The target is phosphoribosylaminoimidazole synthetase from Bacillota.

Target sequence: MRVKCIAINGQGLNKFTLNNLGDAVKSEYPLKKNVVYTIYGQHIYKNVLSYLIIGTYESLPSWYPAELFEVVDYQVYLEWYYSYEPSSVISALWGYKEMVLTENHHDDLIERTDEAIEVFLKRKKEIDEFIEYT

Starting nanobody (both chains are numbered sequentially): QVQLVESGGGLVQPGGSLRLSCAASGRDFEKRSINWVRQPPGKGLEWVSGIDRKDDTPTYADSVEGRFTIIRDNDKKMVYLQMTSLKTEDTAVYYCAKGAPTDYYPYFDYEGQGTQVTVSS

Here is the predicted structure of the unmutated complex.
Amino acid sequence: MRVKCIAINGQGLNKFTLNNLGDAVKSEYPLKKNVVYTIYGQHIYKNVLSYLIIGTYESLPSWYPAELFEVVDYQVYLEWYYSYEPSSVISALWGYKEMVLTENHHDDLIERTDEAIEVFLKRKKEIDEFIEYT
Amino acid sequence: QVQLVESGGGLVQPGGSLRLSCAASGRDFEKRSINWVRQPPGKGLEWVSGIDRKDDTPTYADSVEGRFTIIRDNDKKMVYLQMTSLKTEDTAVYYCAKGAPTDYYPYFDYEGQGTQVTVSS
């Protein structure tokens, strides 16, 4: 699944998203408007849908609100997993096996642990290769 | 999963001191970076202080550096925020959260109700 960036700052976010993420102090995201990005995962965190994306000036992924993007390629990676936990602050999570099934991987990737980076880069390569053939 | 609960808030005069507590339960507390974040009245969340998962290195927002001290006690599964020289601008609900601060998306995982700090003359 690929998305086109339509906004690069918090001005494009609705009040619900800003209130729930407790954010909007940053003036600019490391994204470029009209650039297409691959998504490596999705989650619903505090009722906000977000995409796991490597921005234009990033080497590793970050979670970005889905409102910053427009979907341009609707096909998801075939080997994704899904979880739903309505009582959790992360109520839904889609992605590669370790993102969903390995208890600490989601948080470890945010904290940039060596093991989480290694797992992510392996899964990124698989997802990027899938997109090349479709 | 580690669960975090805040306490120790209250009403204090400007220049006063207060100590906030964050009690952790569950697994992997020692493996998580822990942060204090706050929400001033009618405003969004603001990062205050963090303590690193690897070596307990403290970090502070510019607005609180020199006045606030973050302390981690792994044996008691506690994180503290010692606040001194309090200002009216420090009035907020304070939350204890896991996650790393980022300049673009402050991804802070907090589940507690927070603790109210009110600095008023």
């Amino acid at each position: 699944m690929r998305v086109k960036c339509i906004a690069i700052n918090g001005q494009g976010l609705n009040k619900f998203t800003l209130n729930n993420l407790g954010d909007a102090v940053k003036s600019e995201y490391p994204l470029k408007k009209n650039v297409v990005y691959t998504i490596y995962g999705q989650h619903i965190y505090k009722n906000v849908l977000s995409y796991l994306i490597i921005g234009t000036y990033e080497s590793l992924p970050s979670w970005y609100p889905a409102e910053l993007f427009e979907v341009v390629d609707y096909q998801v990676y075939l080997e994704w997993y899904y979880s739903y936990e309505p009582s959790s602050v992360i109520s839904a999570l889609w992605g590669y096996k370790e993102m969903v099934l390995t208890e600490n991987h989601h948080d470890d990737l945010i904290e940039r642990t060596d093991e989480a980076i290694e797992v992510f880069l392996k899964r990124k390569k698989e997802i990027d290769e899938f997109i090349e053939y479709t | 999963q580690v669960q975090l609960v805040e306490s120790g808030g209250g009403l204090v005069q400007p220049g006063g001191s207060l100590r906030l507590s964050c009690a952790a339960s569950g697994r992997d507390f020692e493996k998580r970076s822990i942060n204090w974040v706050r929400q001033p009245p009618g405003k969004g969340l603001e990062w205050v202080s963090g303590i690193d998962r690897k070596d307990d290195t403290p970090t502070y927002a510019d607005s609180v550096e020199g006045r606030f001290t973050i302390i981690r006690d792994n044996d008691k599964k506690m994180v503290y925020l010692q606040m001194t020289s309090l200002k009216t601008e420090d009035t907020a609900v304070y939350y204890c959260a896991k996650g790393a601060p980022t300049d673009y998306y402050p991804y802070f995982d907090y589940e507690g109700q927070g603790t109210q700090v009110t600095v008023s003359s």

Every structure below, and every gain, loss or tie, is a computational estimate rather than a measurement.

## Mutant 1: S33N

The binder's Ser33 hydrogen-bonds to target Glu111 through both backbone and side chain. With the starting design as the reference, does S33N compromise recognition of the target?

Yes, predicted recognition is compromised. The mutant has no reliably modelled binding position, so any reason is tentative: asparagine may fit less well than a compact hydroxyl side chain.

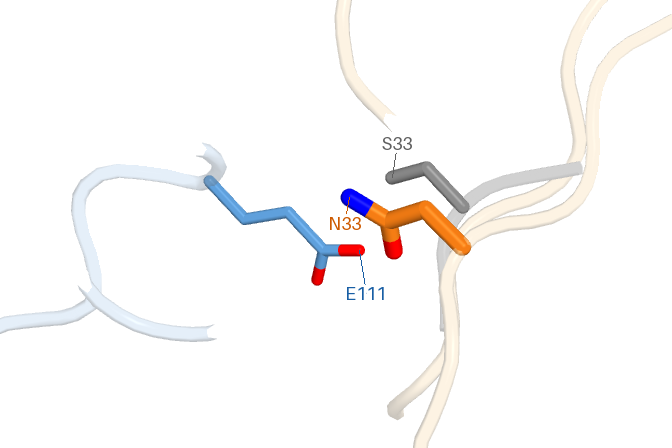
S33N beside target Glu111, with the old side chain gray, the new one orange and the target blue. Only one of the repeated predictions is pictured each time, with dashes for its possible hydrogen bonds; the description keeps to bonds found in a majority of the models.

## Mutant 2: Y107I

The binder's Tyr107 rests against target His43, Tyr45, His106 and Ile110. Is Y107I beneficial, detrimental or neutral?

It is predicted to be about neutral, and tyrosine stays. Isoleucine trades target His106 for Trp63 and keeps the other neighbors, while several contacts shift elsewhere. Aliphatic packing seems sufficient in this background.

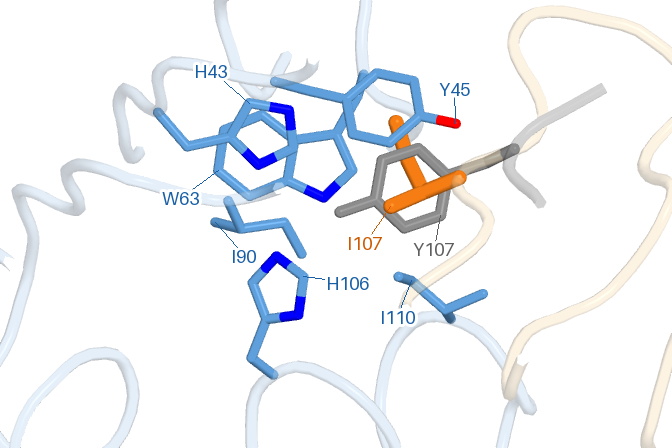
Y107I among target His43, Tyr45, Trp63, His106 and Ile110.

## Mutant 3: A100V

The binder's Ala100 only grazes target Ile110 and Glu111. Does A100V affect binding?

It seems to: predicted binding improves, and this mutant becomes the reference. Valine touches the same residues just as lightly, so the contacts do not explain the gain, though it may fill space beside the target helix better.

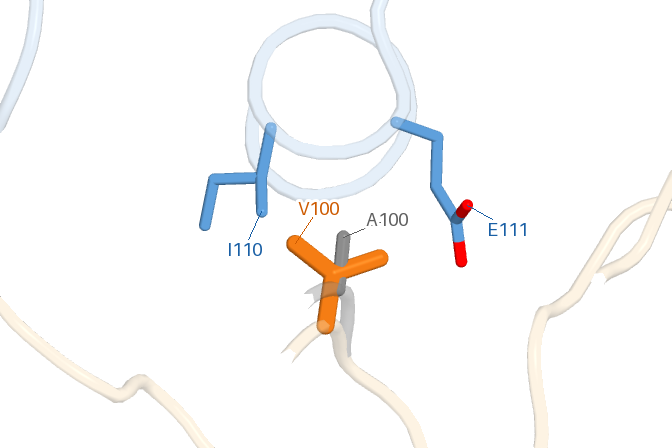
A100V beside target Ile110 and Glu111.

## Mutant 4: S33T, R53Y, P106N, D109Y

The binder's Ser33 hydrogen-bonds to target Glu111, with which Arg53 forms a salt bridge. Binder Pro106 lies against target Ala24, and binder Asp109 touches target Val89 near the like-charged Asp107. Do S33T, R53Y, P106N and D109Y together give the target a stronger partner?

Yes, a far stronger one by prediction, and it becomes the reference. Thr33 keeps the hydrogen bonds, Tyr53 leans on target Glu111, and Asn106 brushes target Asp23 and Lys26. Tyr109 hydrogen-bonds to target His43 and nestles among Tyr45, Ile90, His106 and Ile110. Replacing charge repulsion with aromatic packing plausibly helps, but this mutant alone cannot apportion the credit.

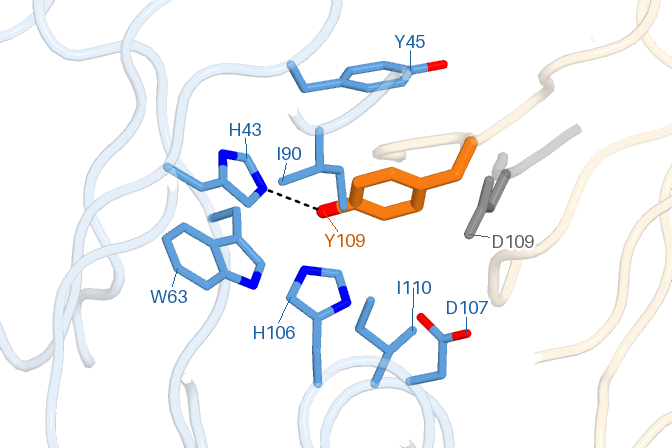
D109Y among target His43, Tyr45, Ile90, His106, Asp107 and Ile110.

## Mutant 5: G99L

The binder's Gly99 scarcely reaches target Ile110. If G99L were the only difference from the reference, would binding remain the same?

No, predicted binding would fall sharply. Leucine only skims target Ile110 and Glu111. Binder Arg32 loses its salt bridge to target Asp107, Tyr53 leaves target Glu111, and Tyr107 switches its hydrogen bond from target Ser50 to His43. The added bulk probably disturbs the binding loops.

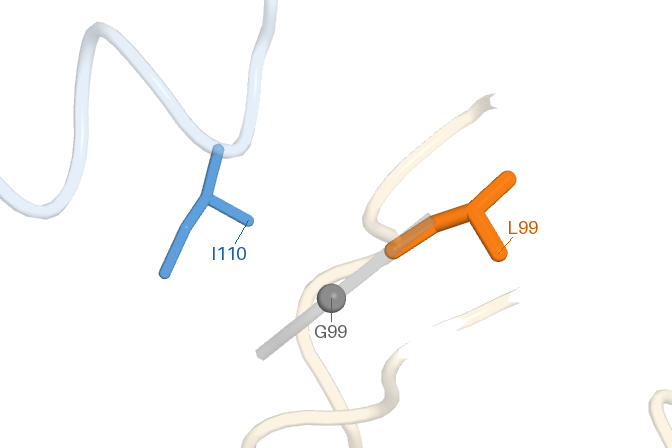
G99L beside target Ile110.

## Mutant 6: R32A

The binder's Arg32 forms salt bridges with Asp107 and Asp108 on a target helix. Does R32A compromise recognition?

Yes, predicted recognition is severely compromised, and no dependable complex emerges. Alanine has neither the reach nor the charge to pair with these carboxylates, which likely explains the loss.

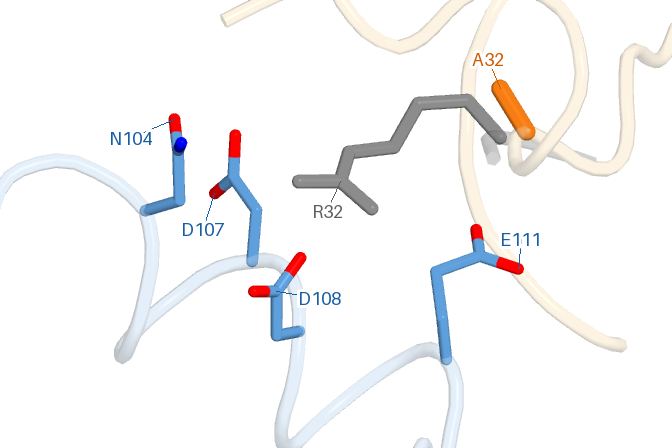
R32A facing target Asn104, Asp107, Asp108 and Glu111.

## Mutant 7: Y109N

The binder's Tyr109 hydrogen-bonds to target His43 and contacts Tyr45, Ile90, His106 and Ile110. Which label suits Y109N: beneficial, detrimental or neutral?

Strongly detrimental, according to the prediction. Asparagine makes only glancing contact with target Val89 and Ile90. Binder Tyr107 gains some packing but loses its bond to target Ser50, and Arg32 loses target Asp107. A small amide apparently cannot fill this largely hydrophobic site.

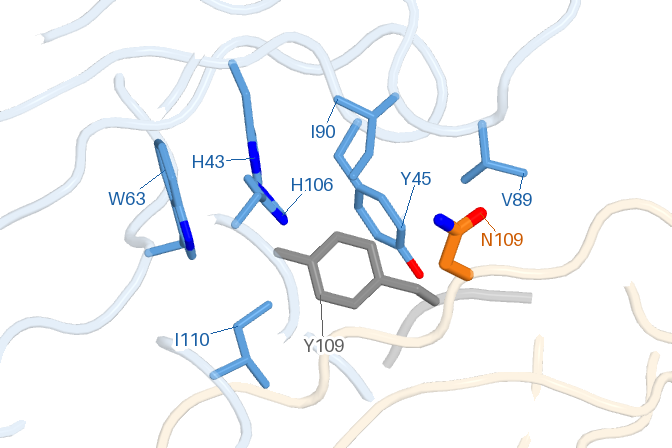
Y109N among target His43, Tyr45, Val89, Ile90, His106 and Ile110.

## Mutant 8: Y110F

The binder's Tyr110 lies along target Lys46, and its backbone hydrogen-bonds to target Tyr45 and Lys46. Does Y110F affect binding?

It doesn't appear to in the model, and tyrosine stays. Phenylalanine preserves all these contacts, suggesting that the hydroxyl is dispensable.

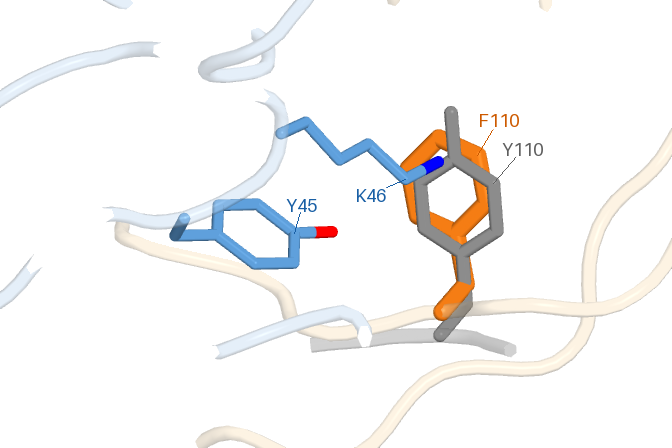
Y110F beside target Tyr45 and Lys46.

## Mutant 9: R32Y, T33S, N106P, Y109D

The binder's Arg32 and Thr33 hold target Asp107, Asp108 and Glu111. Its Asn106 brushes target Asp23 and Lys26, and its Tyr109 fills the site beside target His43. Do R32Y, T33S, N106P and Y109D make a stronger partner than the reference?

No, a far weaker one is predicted, and it cannot be placed reliably on the target. Losing Arg32 and Tyr109 is the likely cause, since replacing either alone is costly, but the four effects cannot be separated.

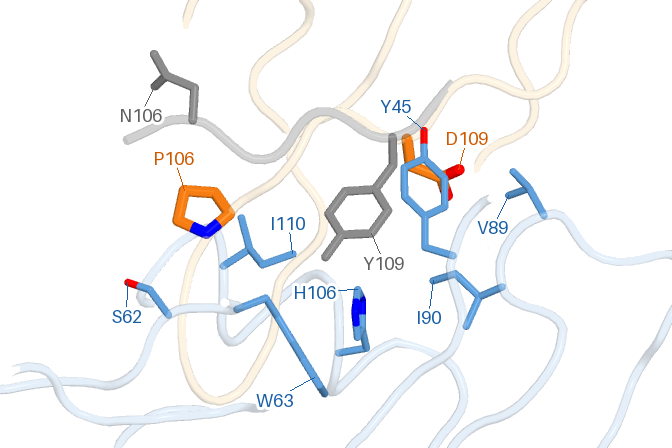
Y109D and N106P, laid onto the earlier design's pose, near target Tyr45, Trp63, Ile90, His106 and Ile110.

## Mutant 10: Y109W

The binder's Tyr109 sits between target Tyr45 and Ile110, hydrogen-bonded to His43. With Y109W as the only substitution, would binding remain the same?

No, it is predicted to decrease. Tryptophan contacts target His43, Tyr45, Trp63 and Ile110 but lacks the hydrogen bond, and binder Tyr107 loses target His43, Tyr45 and Ser50. The larger ring seems to fill the site better than asparagine while crowding its neighbor.

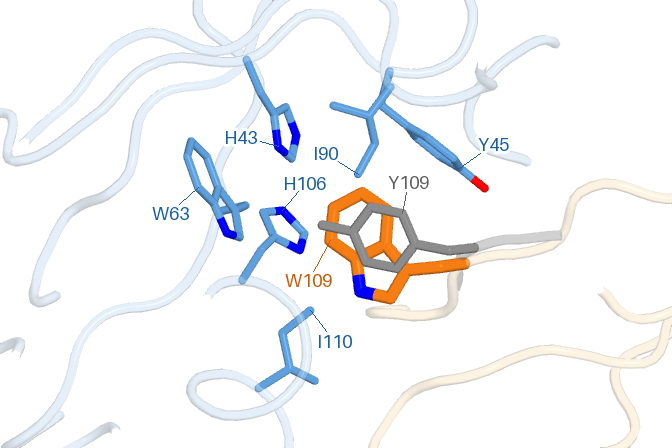
Y109W among target His43, Tyr45, Trp63 and Ile110.

## Mutant 11: V100H

In the reference, the binder's Val100 now sits against target Ile110 and Glu111. Does V100H compromise recognition?

Yes, modelled recognition suffers. Histidine keeps only faint contact with both residues. Its polar ring probably suits this spot less well than a compact, branched hydrophobic group.

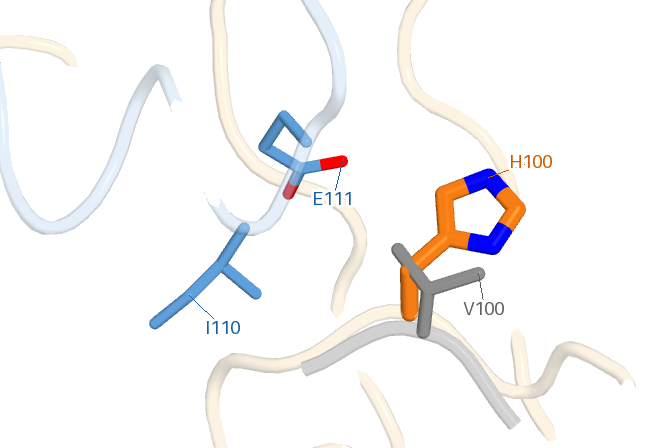
V100H beside target Ile110 and Glu111.

## Mutant 12: Y53R

The binder's Tyr53 leans on target Glu111. Is Y53R, which restores the starting residue, beneficial, detrimental or neutral?

It is predicted to be strongly detrimental. Arginine regains its salt bridge to Glu111, but binder Gln1, Arg32 and Tyr107 each lose a polar link, to target Glu103, Asp107 and Ser50 respectively. This reversal isolates Tyr53 as valuable in the reference, perhaps because its ring seats the whole binder better.

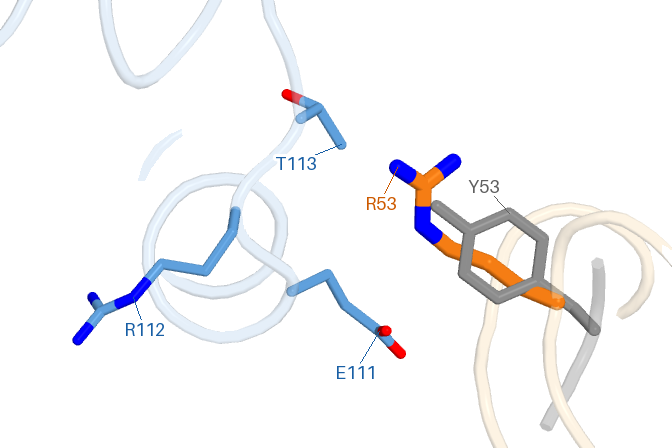
Y53R beside target Glu111, Arg112 and Thr113.

## Mutant 13: R32Y, T33S, Y53R, N106P

The binder's Arg32 pairs with target Asp107 and Asp108, Thr33 and Tyr53 meet target Glu111, and Asn106 grazes target Asp23 and Lys26. Do R32Y, T33S, Y53R and N106P give the target a stronger partner?

No, the computed partner is far weaker, with no trustworthy bound arrangement. This agrees with the separate costs of replacing Arg32 and Tyr53, and suggests that binder Tyr109 cannot compensate.

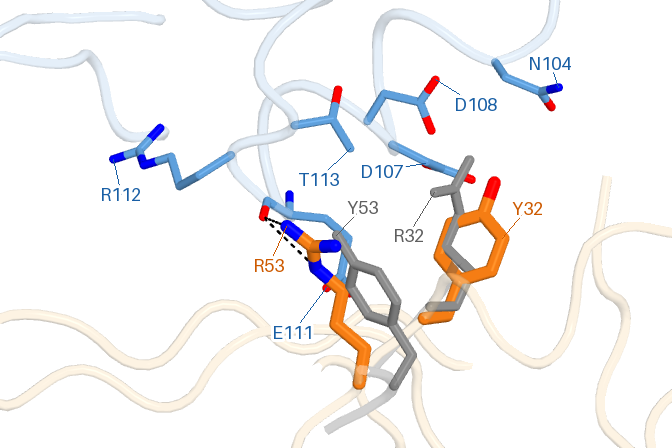
R32Y and Y53R near target Asp107, Asp108, Glu111 and Thr113.

## Mutant 14: Y107F

The binder's Tyr107 now contacts target Leu21, His43, Tyr45 and Trp63 and hydrogen-bonds to Ser50. If Y107F were the only change, would binding stay the same?

No, it is expected to decrease. Phenylalanine keeps target His43, Tyr45 and Trp63 and adds Ile110, but loses Leu21 and Ser50. The missing hydroxyl likely matters. Y107I may be neutral in the starting design because the Ser50 bond is absent there.

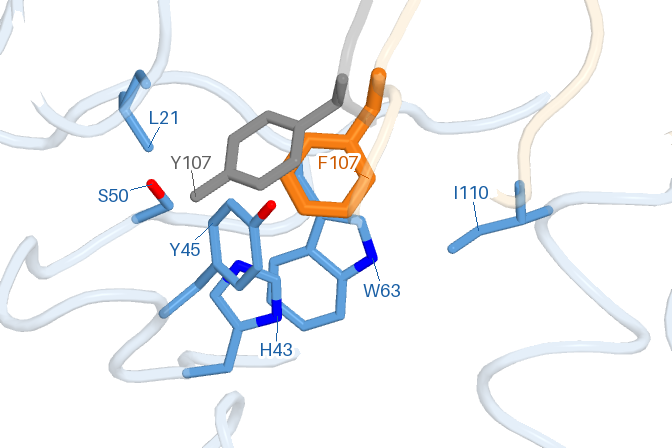
Y107F among target Leu21, His43, Tyr45, Ser50, Trp63 and Ile110.

## Mutant 15: D103P

The binder's Asp103, in its long third binding loop, has no persistent target contact in the reference. Does D103P affect binding?

It seems to: predicted binding improves, and this mutant becomes the reference. Proline makes no lasting contact either, so contacts do not explain the gain. It may stiffen the loop, or help by removing a negative charge near an acidic target.

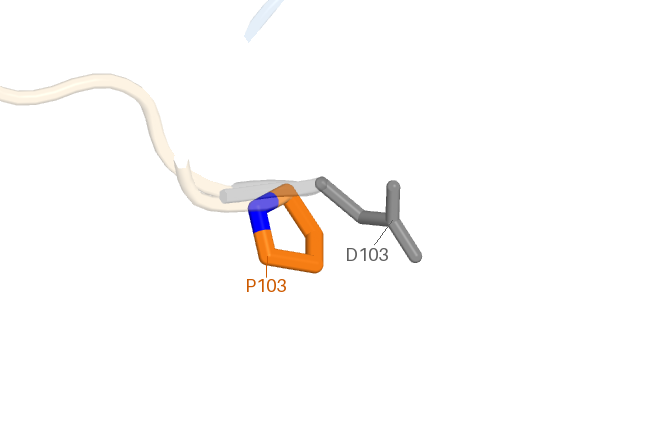
D103P, with no target residue close enough to be drawn.

## What the target favors

The best design carries S33T, R53Y, A100V, D103P, P106N and D109Y. It has a confidently modelled interface and is predicted to bind far better than the start.

Final sequence: QVQLVESGGGLVQPGGSLRLSCAASGRDFEKRTINWVRQPPGKGLEWVSGIDYKDDTPTYADSVEGRFTIIRDNDKKMVYLQMTSLKTEDTAVYYCAKGVPTPYYNYFYYEGQGTQVTVSS

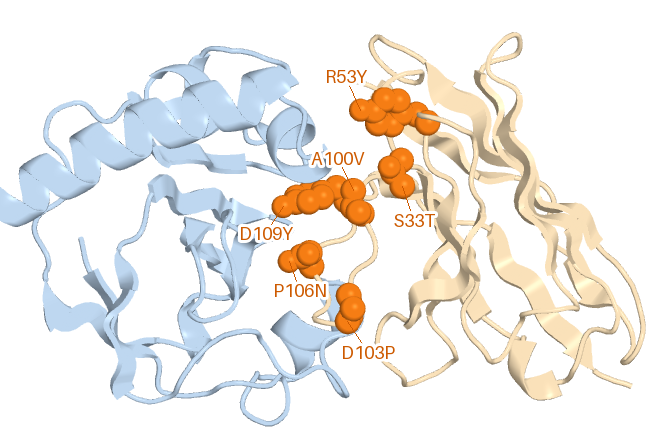
The final complex, with the target pale blue, the binder pale orange and side chains that differ from the start as orange spheres.

Against the target's acidic helix, the predictions favor arginine at binder position 32, a small hydroxyl side chain at 33, tyrosine at 53 and a compact hydrophobic residue at 100. Around target His43 and Tyr45, they favor tyrosines at binder positions 107 and 109, each combining ring packing with a hydrogen bond. Binder position 110 accepts tyrosine or phenylalanine, while glycine at 99 and proline at 103 are preferred, possibly for loop shape.

The predictions argue against removing the binder's Arg32, and against asparagine at 33, leucine at 99, histidine at 100, phenylalanine at 107, and a small polar or oversized residue at 109. They also disfavor arginine at 53: even on this acidic surface, an extra salt bridge need not make a better design.